Student: How does a nanobody grip a surface where acidic loops, which like to stay in water, run beside strands bearing aromatic rings? That is the problem posed by this bacterial DUF736 domain-containing protein.

The target is: MQIEHSYVRESTRDGVAYEGRVVNFDLDGAIILQPRAKRQDSSPDFTIGYLIQPRNGRSRWVDAGVAWLNDEREPDTIPGGKYLTLRFKLKSGDMTMFAFPQVDEDGALLPDWTLEMGKASAEQALDDHNPF

The starting nanobody is: QVQLVESGGGLVQAGGSLRLSCAASGITSSNYIAAWYRQDPGKQRALVARIDNGGRTGYDDSVKGRFTISRDNAKNTVHLQMNSLKPEDTAVYYCNAFVFSEPEHYWGQGTQVTVSS

The two are predicted to dock like this:
Amino acid sequence: MQIEHSYVRESTRDGVAYEGRVVNFDLDGAIILQPRAKRQDSSPDFTIGYLIQPRNGRSRWVDAGVAWLNDEREPDTIPGGKYLTLRFKLKSGDMTMFAFPQVDEDGALLPDWTLEMGKASAEQALDDHNPF
Amino acid sequence: QVQLVESGGGLVQAGGSLRLSCAASGITSSNYIAAWYRQDPGKQRALVARIDNGGRTGYDDSVKGRFTISRDNAKNTVHLQMNSLKPEDTAVYYCNAFVFSEPEHYWGQGTQVTVSS
Repeated sequence: MQIEHSYVRESTRDGVAYEGRVVNFDLDGAIILQPRAKRQDSSPDFTIGYLIQPRNGRSRWVDAGVAWLNDEREPDTIPGGKYLTLRFKLKSGDMTMFAFPQVDEDGALLPDWTLEMGKASAEQALDDHNPF
Repeated sequence: QVQLVESGGGLVQAGGSLRLSCAASGITSSNYIAAWYRQDPGKQRALVARIDNGGRTGYDDSVKGRFTISRDNAKNTVHLQMNSLKPEDTAVYYCNAFVFSEPEHYWGQGTQVTVSS
């Protein structure tokens, strides 16, 4: 069994571009990426909602950060030519992750994009594990 | 720092085979997507094949069934087995790695493949 890993996929829900889960040292829960109106080209393309499931109340989505859809037009090493940057606003500081499309054995795009930690976030996690 | 070192190019007659190798250093096997590109004179580099960190592959239509990309995560190497070679496969072939956490592409120096009729 095994299983729980961080991912996103394109969503069929109205008003939601991507949906998925984040499972790491800081977070373990459902996320959604919702389009937002851009005021500048550099503005984030999405807001990130994170599902809070309290013991004593209703589950709710809270604003957990922002995301960008990046066009990887040259070279085409990334399947589909696009990836996401997700910036989570945590109490401990911002955590960056990247989401990349995957392909099956025949080279067709899979629905799940795999999330990977950003370099700064990964280095911070290693320092916490190895206080040396 | 990331380095990619290609080998295995050369001259081969049509119908023959070559195996290209790319040795990666400065990154761990789980942290990059690898690819082989080709460059024809006067043209931009074009994707030939890619392989992700889980071993899933993709190919340009012109090489499907003839070329196989593979990786050895223990040795941190990537290979392109080129079978049934044709004169139109003649090009400089480049190893590429896209490192997830940066994110950034790295390139080898290129290796010449020449297929004579």

Tutor: Every structure and binding outcome here is computed, not measured. Numbering runs sequentially along each chain, without an antibody scheme. At the start, the binder's framework residues Y37 and L47 meet the target loop around D76 and T77, while CDR3 lies against target Y83, F98 and F100.

Student: How does a mutant with R50→I and R56→N in CDR2, plus S101→H in CDR3, stack up against the start?

Tutor: Far behind in predicted binding. Binder R50 originally hydrogen-bonds to the backbone of target D76, R56 to target Q102 and V103, and S101 pairs backbones with target K119. The mutant has no reliable pose, and the three effects cannot be separated.

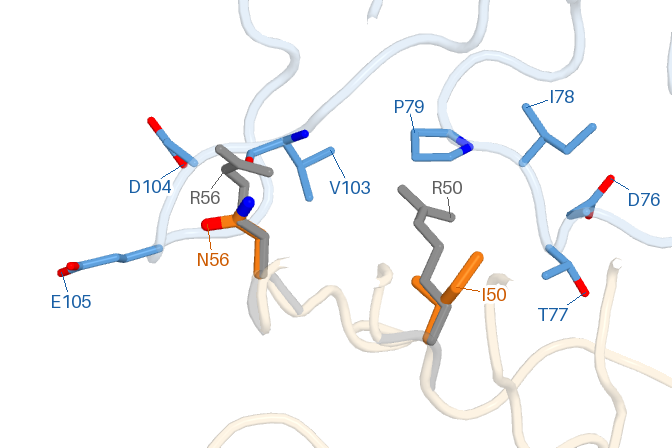
R56→N and R50→I are overlaid on the earlier pose, old side chains gray and new ones orange, with target residues including D76, T77 and V103 in blue. Throughout, dashed lines are the polar contacts of just the one model drawn; the discussion ignores those that don't recur across predictions.

Student: Does A34→G in CDR1, together with R50→H, leave binding unchanged?

Tutor: No, predicted binding drops sharply, and the placement is uncertain. Binder A34 has no lasting target contact, though glycine might loosen the fold. Histidine, shorter than arginine and mostly neutral, may serve target D76 poorly.

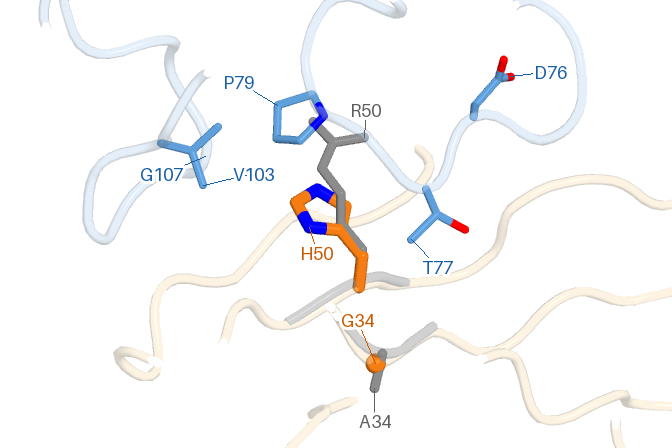
R50→H and A34→G are overlaid on the earlier pose near target D76, T77 and P79.

Student: Does S101→D alone favour binding or disfavour it?

Tutor: It disfavours it in the prediction, which gives no dependable pose. The serine rests against target G118 and K119. Aspartate might seem to suit that lysine, but target E116 is also nearby and could repel it.

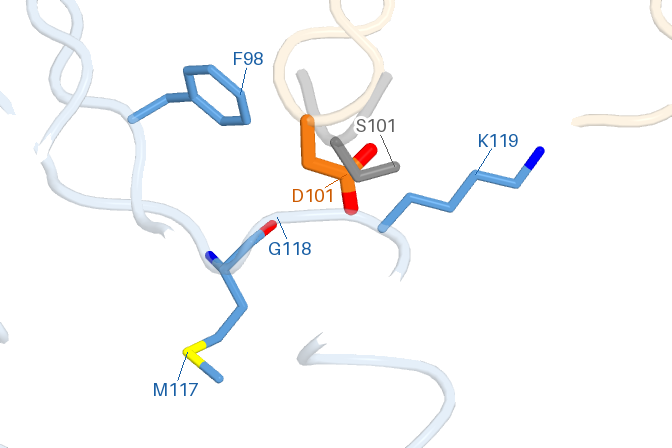
S101→D is overlaid on the earlier pose beside target G118 and K119.

Student: Where does R50→L with F100→Y in CDR3 stand against the start?

Tutor: Far behind, as modelled. Leucine cannot make arginine's side-chain hydrogen bond, and tyrosine adds a hydroxyl where binder F100 meets target F100 and E116. Without a trustworthy pose, the hydroxyl's fit is unknown.

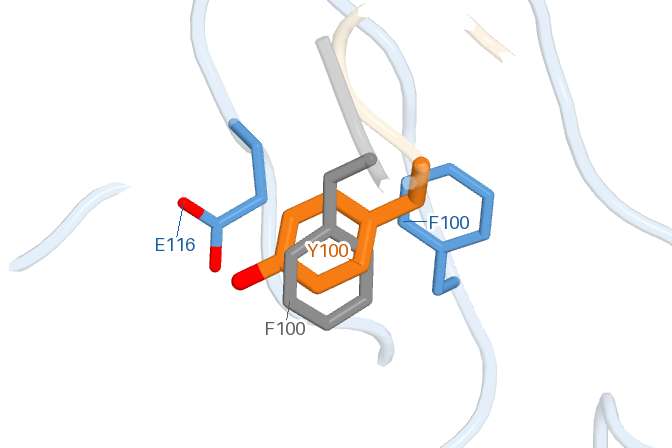
F100→Y is overlaid on the earlier pose against target F100 and E116.

Student: Is binding unchanged with just R50→I?

Tutor: No, it is predicted to fall steeply, with no settled pose. This isolates binder R50, which lies against target T77 and P79 while bonding to the D76 backbone. That acidic loop probably wants a long, positive hydrogen-bond donor, and isoleucine offers only hydrocarbon.

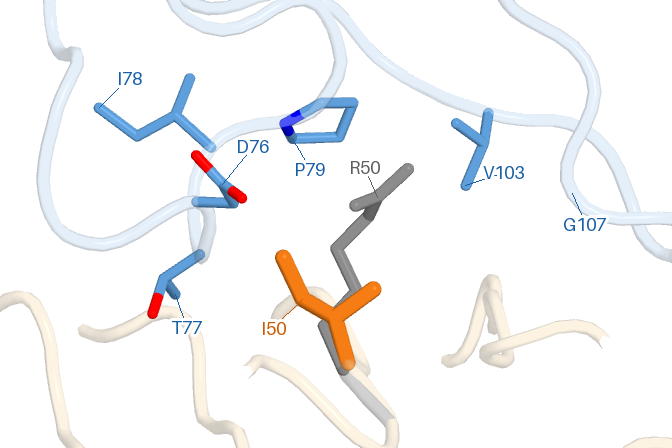
R50→I is overlaid on the earlier pose beside target D76, T77 and P79.

Student: Do T57→L in CDR2 and N96→T and H105→Y in CDR3 favour binding?

Tutor: They strongly disfavour it, by prediction. Binder T57 only grazes the target, but N96 hydrogen-bonds to target T77 and H105 to target E72. Shorter threonine and bulkier tyrosine may misplace those bonds, though no firm pose confirms it.

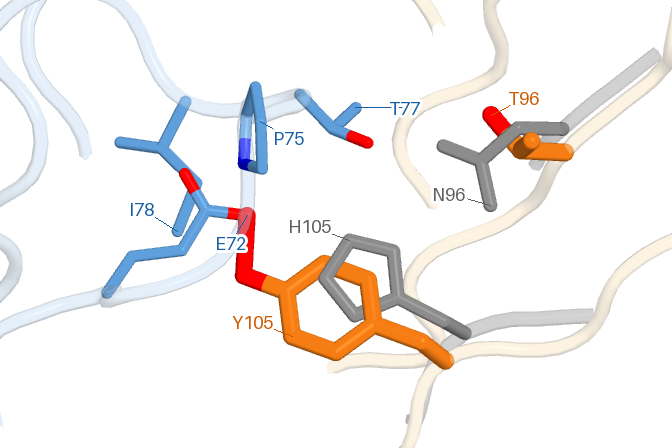
H105→Y and N96→T appear with target E72, P75 and T77.

Student: How does I33→R in CDR1, with N53→D and T57→A in CDR2, compare with the start?

Tutor: Its computed binding is far weaker, and its position unclear. Arginine may crowd target T77, where binder I33 sits. Binder N53 and T57 make only glancing contacts, but the new aspartate could put negative charge near target E116.

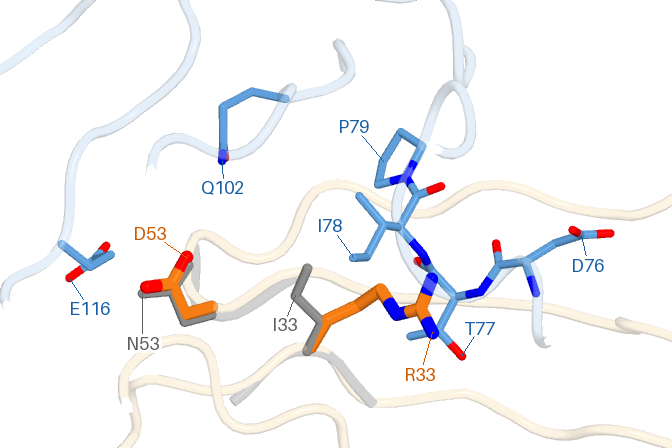
I33→R and N53→D are overlaid on the earlier pose near target T77, Q102 and E116.

Student: Do S101→R, P103→V and H105→L, all in CDR3, leave binding as it is?

Tutor: No, expected binding goes far down, and no clear pose emerges. Binder P103 lies against target Y83 and F98, and valine gives up its rigid ring. Leucine cannot keep histidine's hydrogen bond to target E72. Any of the substitutions could contribute.

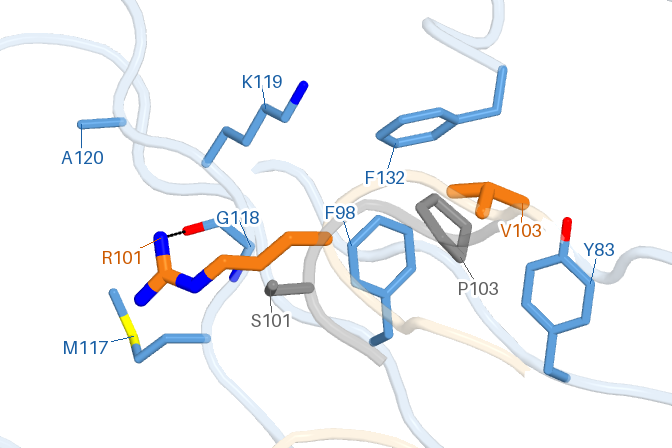
S101→R and P103→V appear with target Y83, F98 and K119.

Student: Does R50→W with F98→Y in CDR3 help or hinder?

Tutor: It greatly hinders predicted binding, leaving the pose unresolved. Tryptophan removes the positive charge beside target D76. Binder F98 nestles against target I78 and F100, where burying a hydroxyl could also be costly.

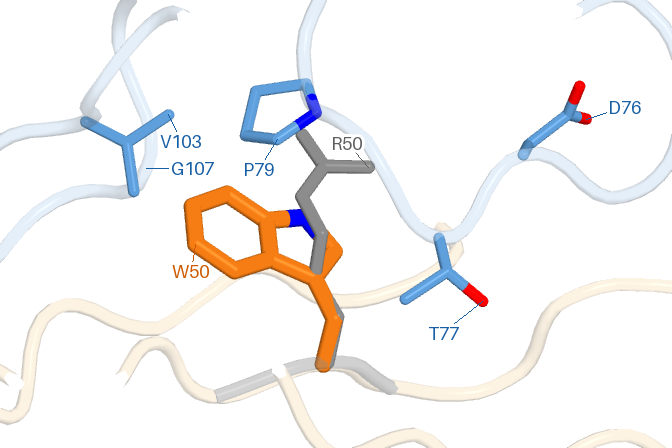
R50→W is overlaid on the earlier pose near target D76, T77 and P79.

Student: How does D52→G in CDR2 with F100→S measure up?

Tutor: Far behind the start in the prediction, with no convincing pose. Binder D52 only brushes target Q102 and V103. Serine is probably too small to cover target F100 as phenylalanine does, although the glycine may matter too.

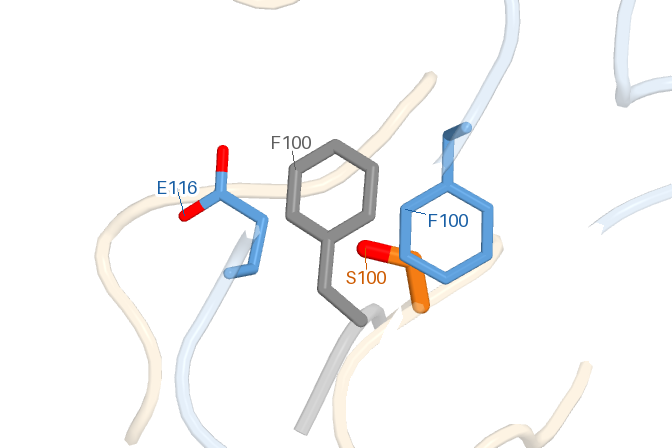
F100→S is overlaid on the earlier pose facing target F100 and E116.

Student: Does binding stay the same with R50→S and S101→A?

Tutor: No, modelled binding falls a long way, and the pose is doubtful. Alanine could in principle keep the backbone bond to target K119. Serine at binder position 50 lacks arginine's reach and charge, a plausible liability given the isoleucine result.

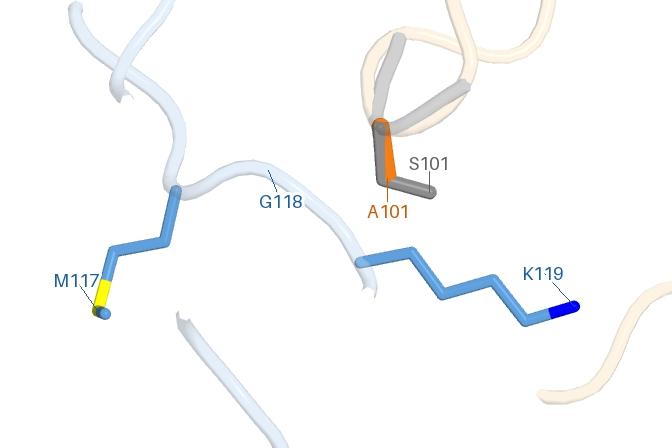
S101→A appears with target M117, G118 and K119.

Student: Do T57→R and F100→R favour binding or disfavour it?

Tutor: They favour it in the prediction, making this the best design so far. Binder R100 lies against target F100 and E116, as phenylalanine does. Arginine can cover a ring while bringing positive charge toward a carboxylate. Binder position 57 goes from skimming the target loop around D104 to no stable contact, though its charge might help at a distance. Neither substitution earns sole credit, and both carry forward.

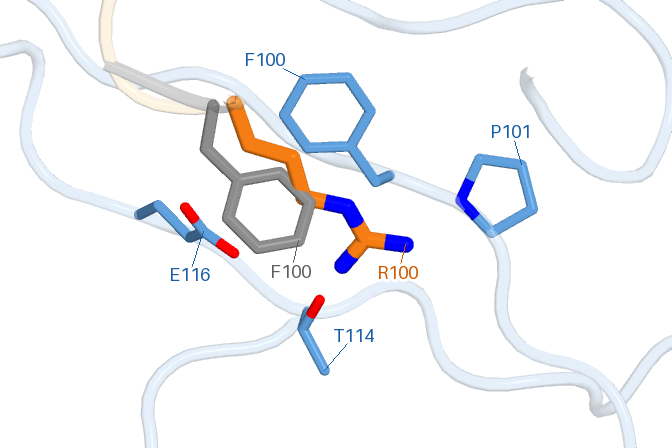
F100→R appears with target F100, T114 and E116.

Student: How does adding I33→Q stack up against that design?

Tutor: Ahead of it in predicted binding, so glutamine stays. Binder I33 has no persistent contact by this stage, and glutamine just reaches target T77. Elsewhere, binder R100 gains a hydrogen bond to target T114, while R56 loses one to the backbone of target V103. These small shifts do not clearly explain the gain.

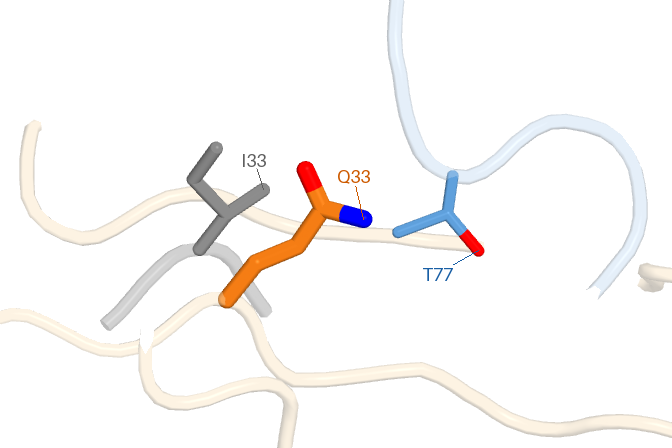
I33→Q appears beside target T77.

Student: Do S101→T and E102→R in CDR3 leave binding unchanged?

Tutor: No, computed binding drops far below the best design so far, without a credible pose. Binder E102 forms a salt bridge with target K119, so reversing its charge probably brings repulsion. Branched threonine might also disturb the neighbouring backbone pairing.

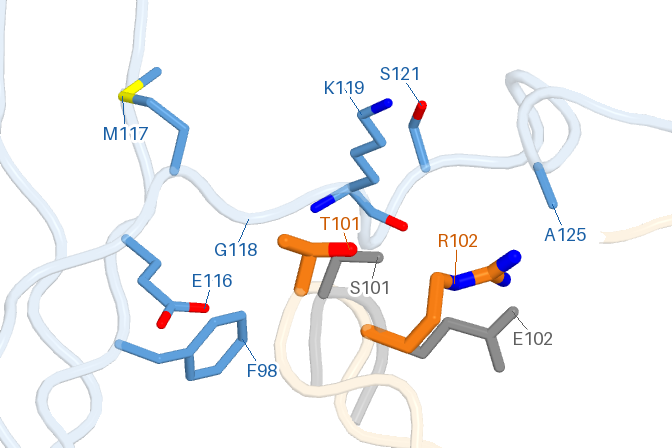
S101→T and E102→R appear with target E116, G118 and K119.

Student: Do R50→K, R56→Y and S101→Q work for binding or against it?

Tutor: For it, as predicted, and all three join the best design so far. Binder R50 by now only grazes target D76, whereas lysine hydrogen-bonds to the backbones of target D76 and T77 and keeps the positive charge. Binder Y56 trades arginine's bond to the target D104 backbone for packing against target V103 and G107. Binder Q101 gives up serine's packing but keeps the backbone bond to target K119 and reaches target E116 with a hydrogen bond. Each is plausible, but their shares are unknown.

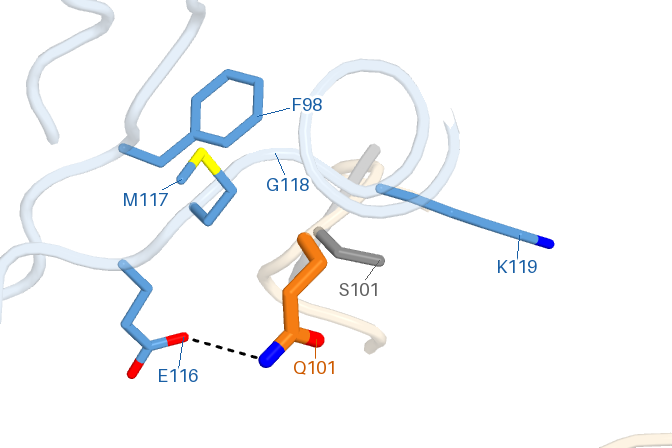
S101→Q appears with target E116, G118 and K119.

Student: Where does P103→V with H105→T stand against this design?

Tutor: Far behind in modelled binding. Valine keeps proline's contacts with target R73, Y83 and F98, while threonine touches target E74 but loses T77. Binder Y37 also loses its packing against target P75, and K50 its bond to the target T77 backbone. The grip on that whole loop seems to loosen.

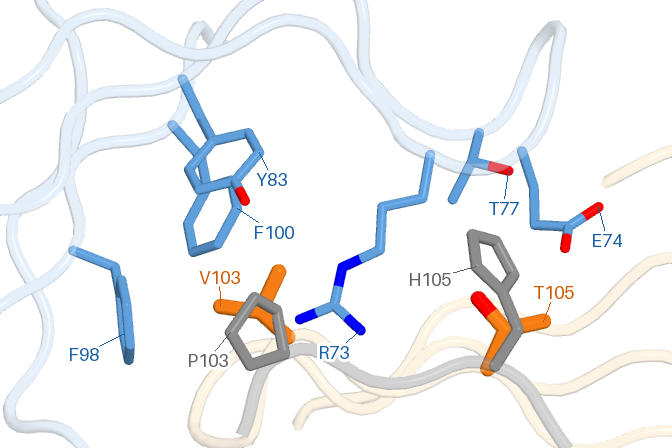
P103→V and H105→T appear with target E74, T77, Y83 and F98.

Student: Does Q101→D alone leave binding unchanged?

Tutor: No, predicted binding goes down heavily. Aspartate keeps the backbone bond to target K119 and rests against it, but loses the bond to target E116, which may repel it. Farther off, binder Y37 lets go of target P75 and K50 of the target T77 backbone, although binder H105 gains a bond to target E72.

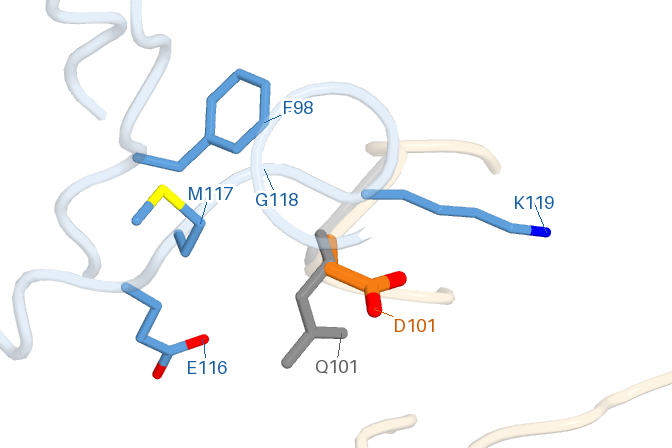
Q101→D appears with target E116, G118 and K119.

Student: Do D52→S, F98→M and, also in CDR3, E104→V favour binding?

Tutor: They strongly disfavour it in the prediction, and no pose is secure. Binder D52 hardly meets target V103, but F98 fits against target T77, I78 and F100, and E104 forms a salt bridge with target R73. Valine cannot make that bridge, and flexible methionine may replace a flat ring poorly.

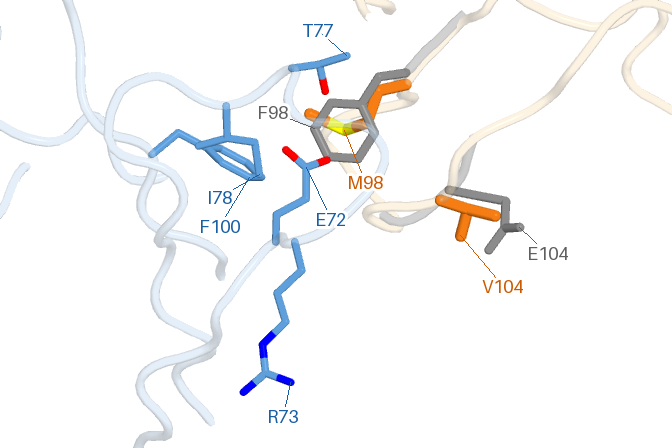
F98→M and E104→V appear with target R73, I78 and F100.

Student: Which design comes out best overall?

Tutor: The one carrying I33→Q, R50→K, R56→Y, T57→R, F100→R and S101→Q, predicted to bind far better than the start. In its confidently modelled interface, binder Q33 hydrogen-bonds to the target T77 backbone and R100 forms a salt bridge with target E116.

Its sequence is: QVQLVESGGGLVQAGGSLRLSCAASGITSSNYQAAWYRQDPGKQRALVAKIDNGGYRGYDDSVKGRFTISRDNAKNTVHLQMNSLKPEDTAVYYCNAFVRQEPEHYWGQGTQVTVSS

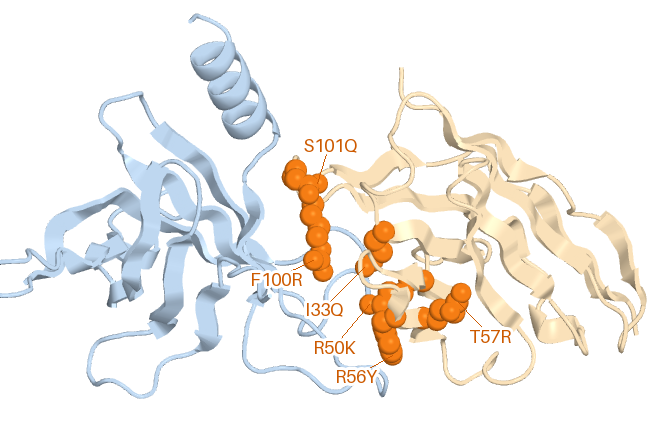
The whole final complex shows the target in pale blue and the binder in pale orange, with side chains that differ from the start as orange spheres.

Student: So what does this target want from a binder?

Tutor: The predictions favour hydrogen-bond donors facing the target backbone from P75 to T77, supplied by binder Q33, Y37 and a long, positive side chain at position 50. They favour rings against the target's hydrophobic patches, from binder Y56, F98 and P103. They also favour matching each local charge: binder R100 and neutral Q101 at target E116, binder E102 at target K119, and binder E104 at target R73.

The clearest things to avoid in the binder are isoleucine at 50 and aspartate at 101, each predicted to weaken binding on its own. Other uncharged residues at 50, a small residue at 100, and replacing F98, E102, P103, E104 or H105 also look unfavourable, but that evidence comes only from combined substitutions.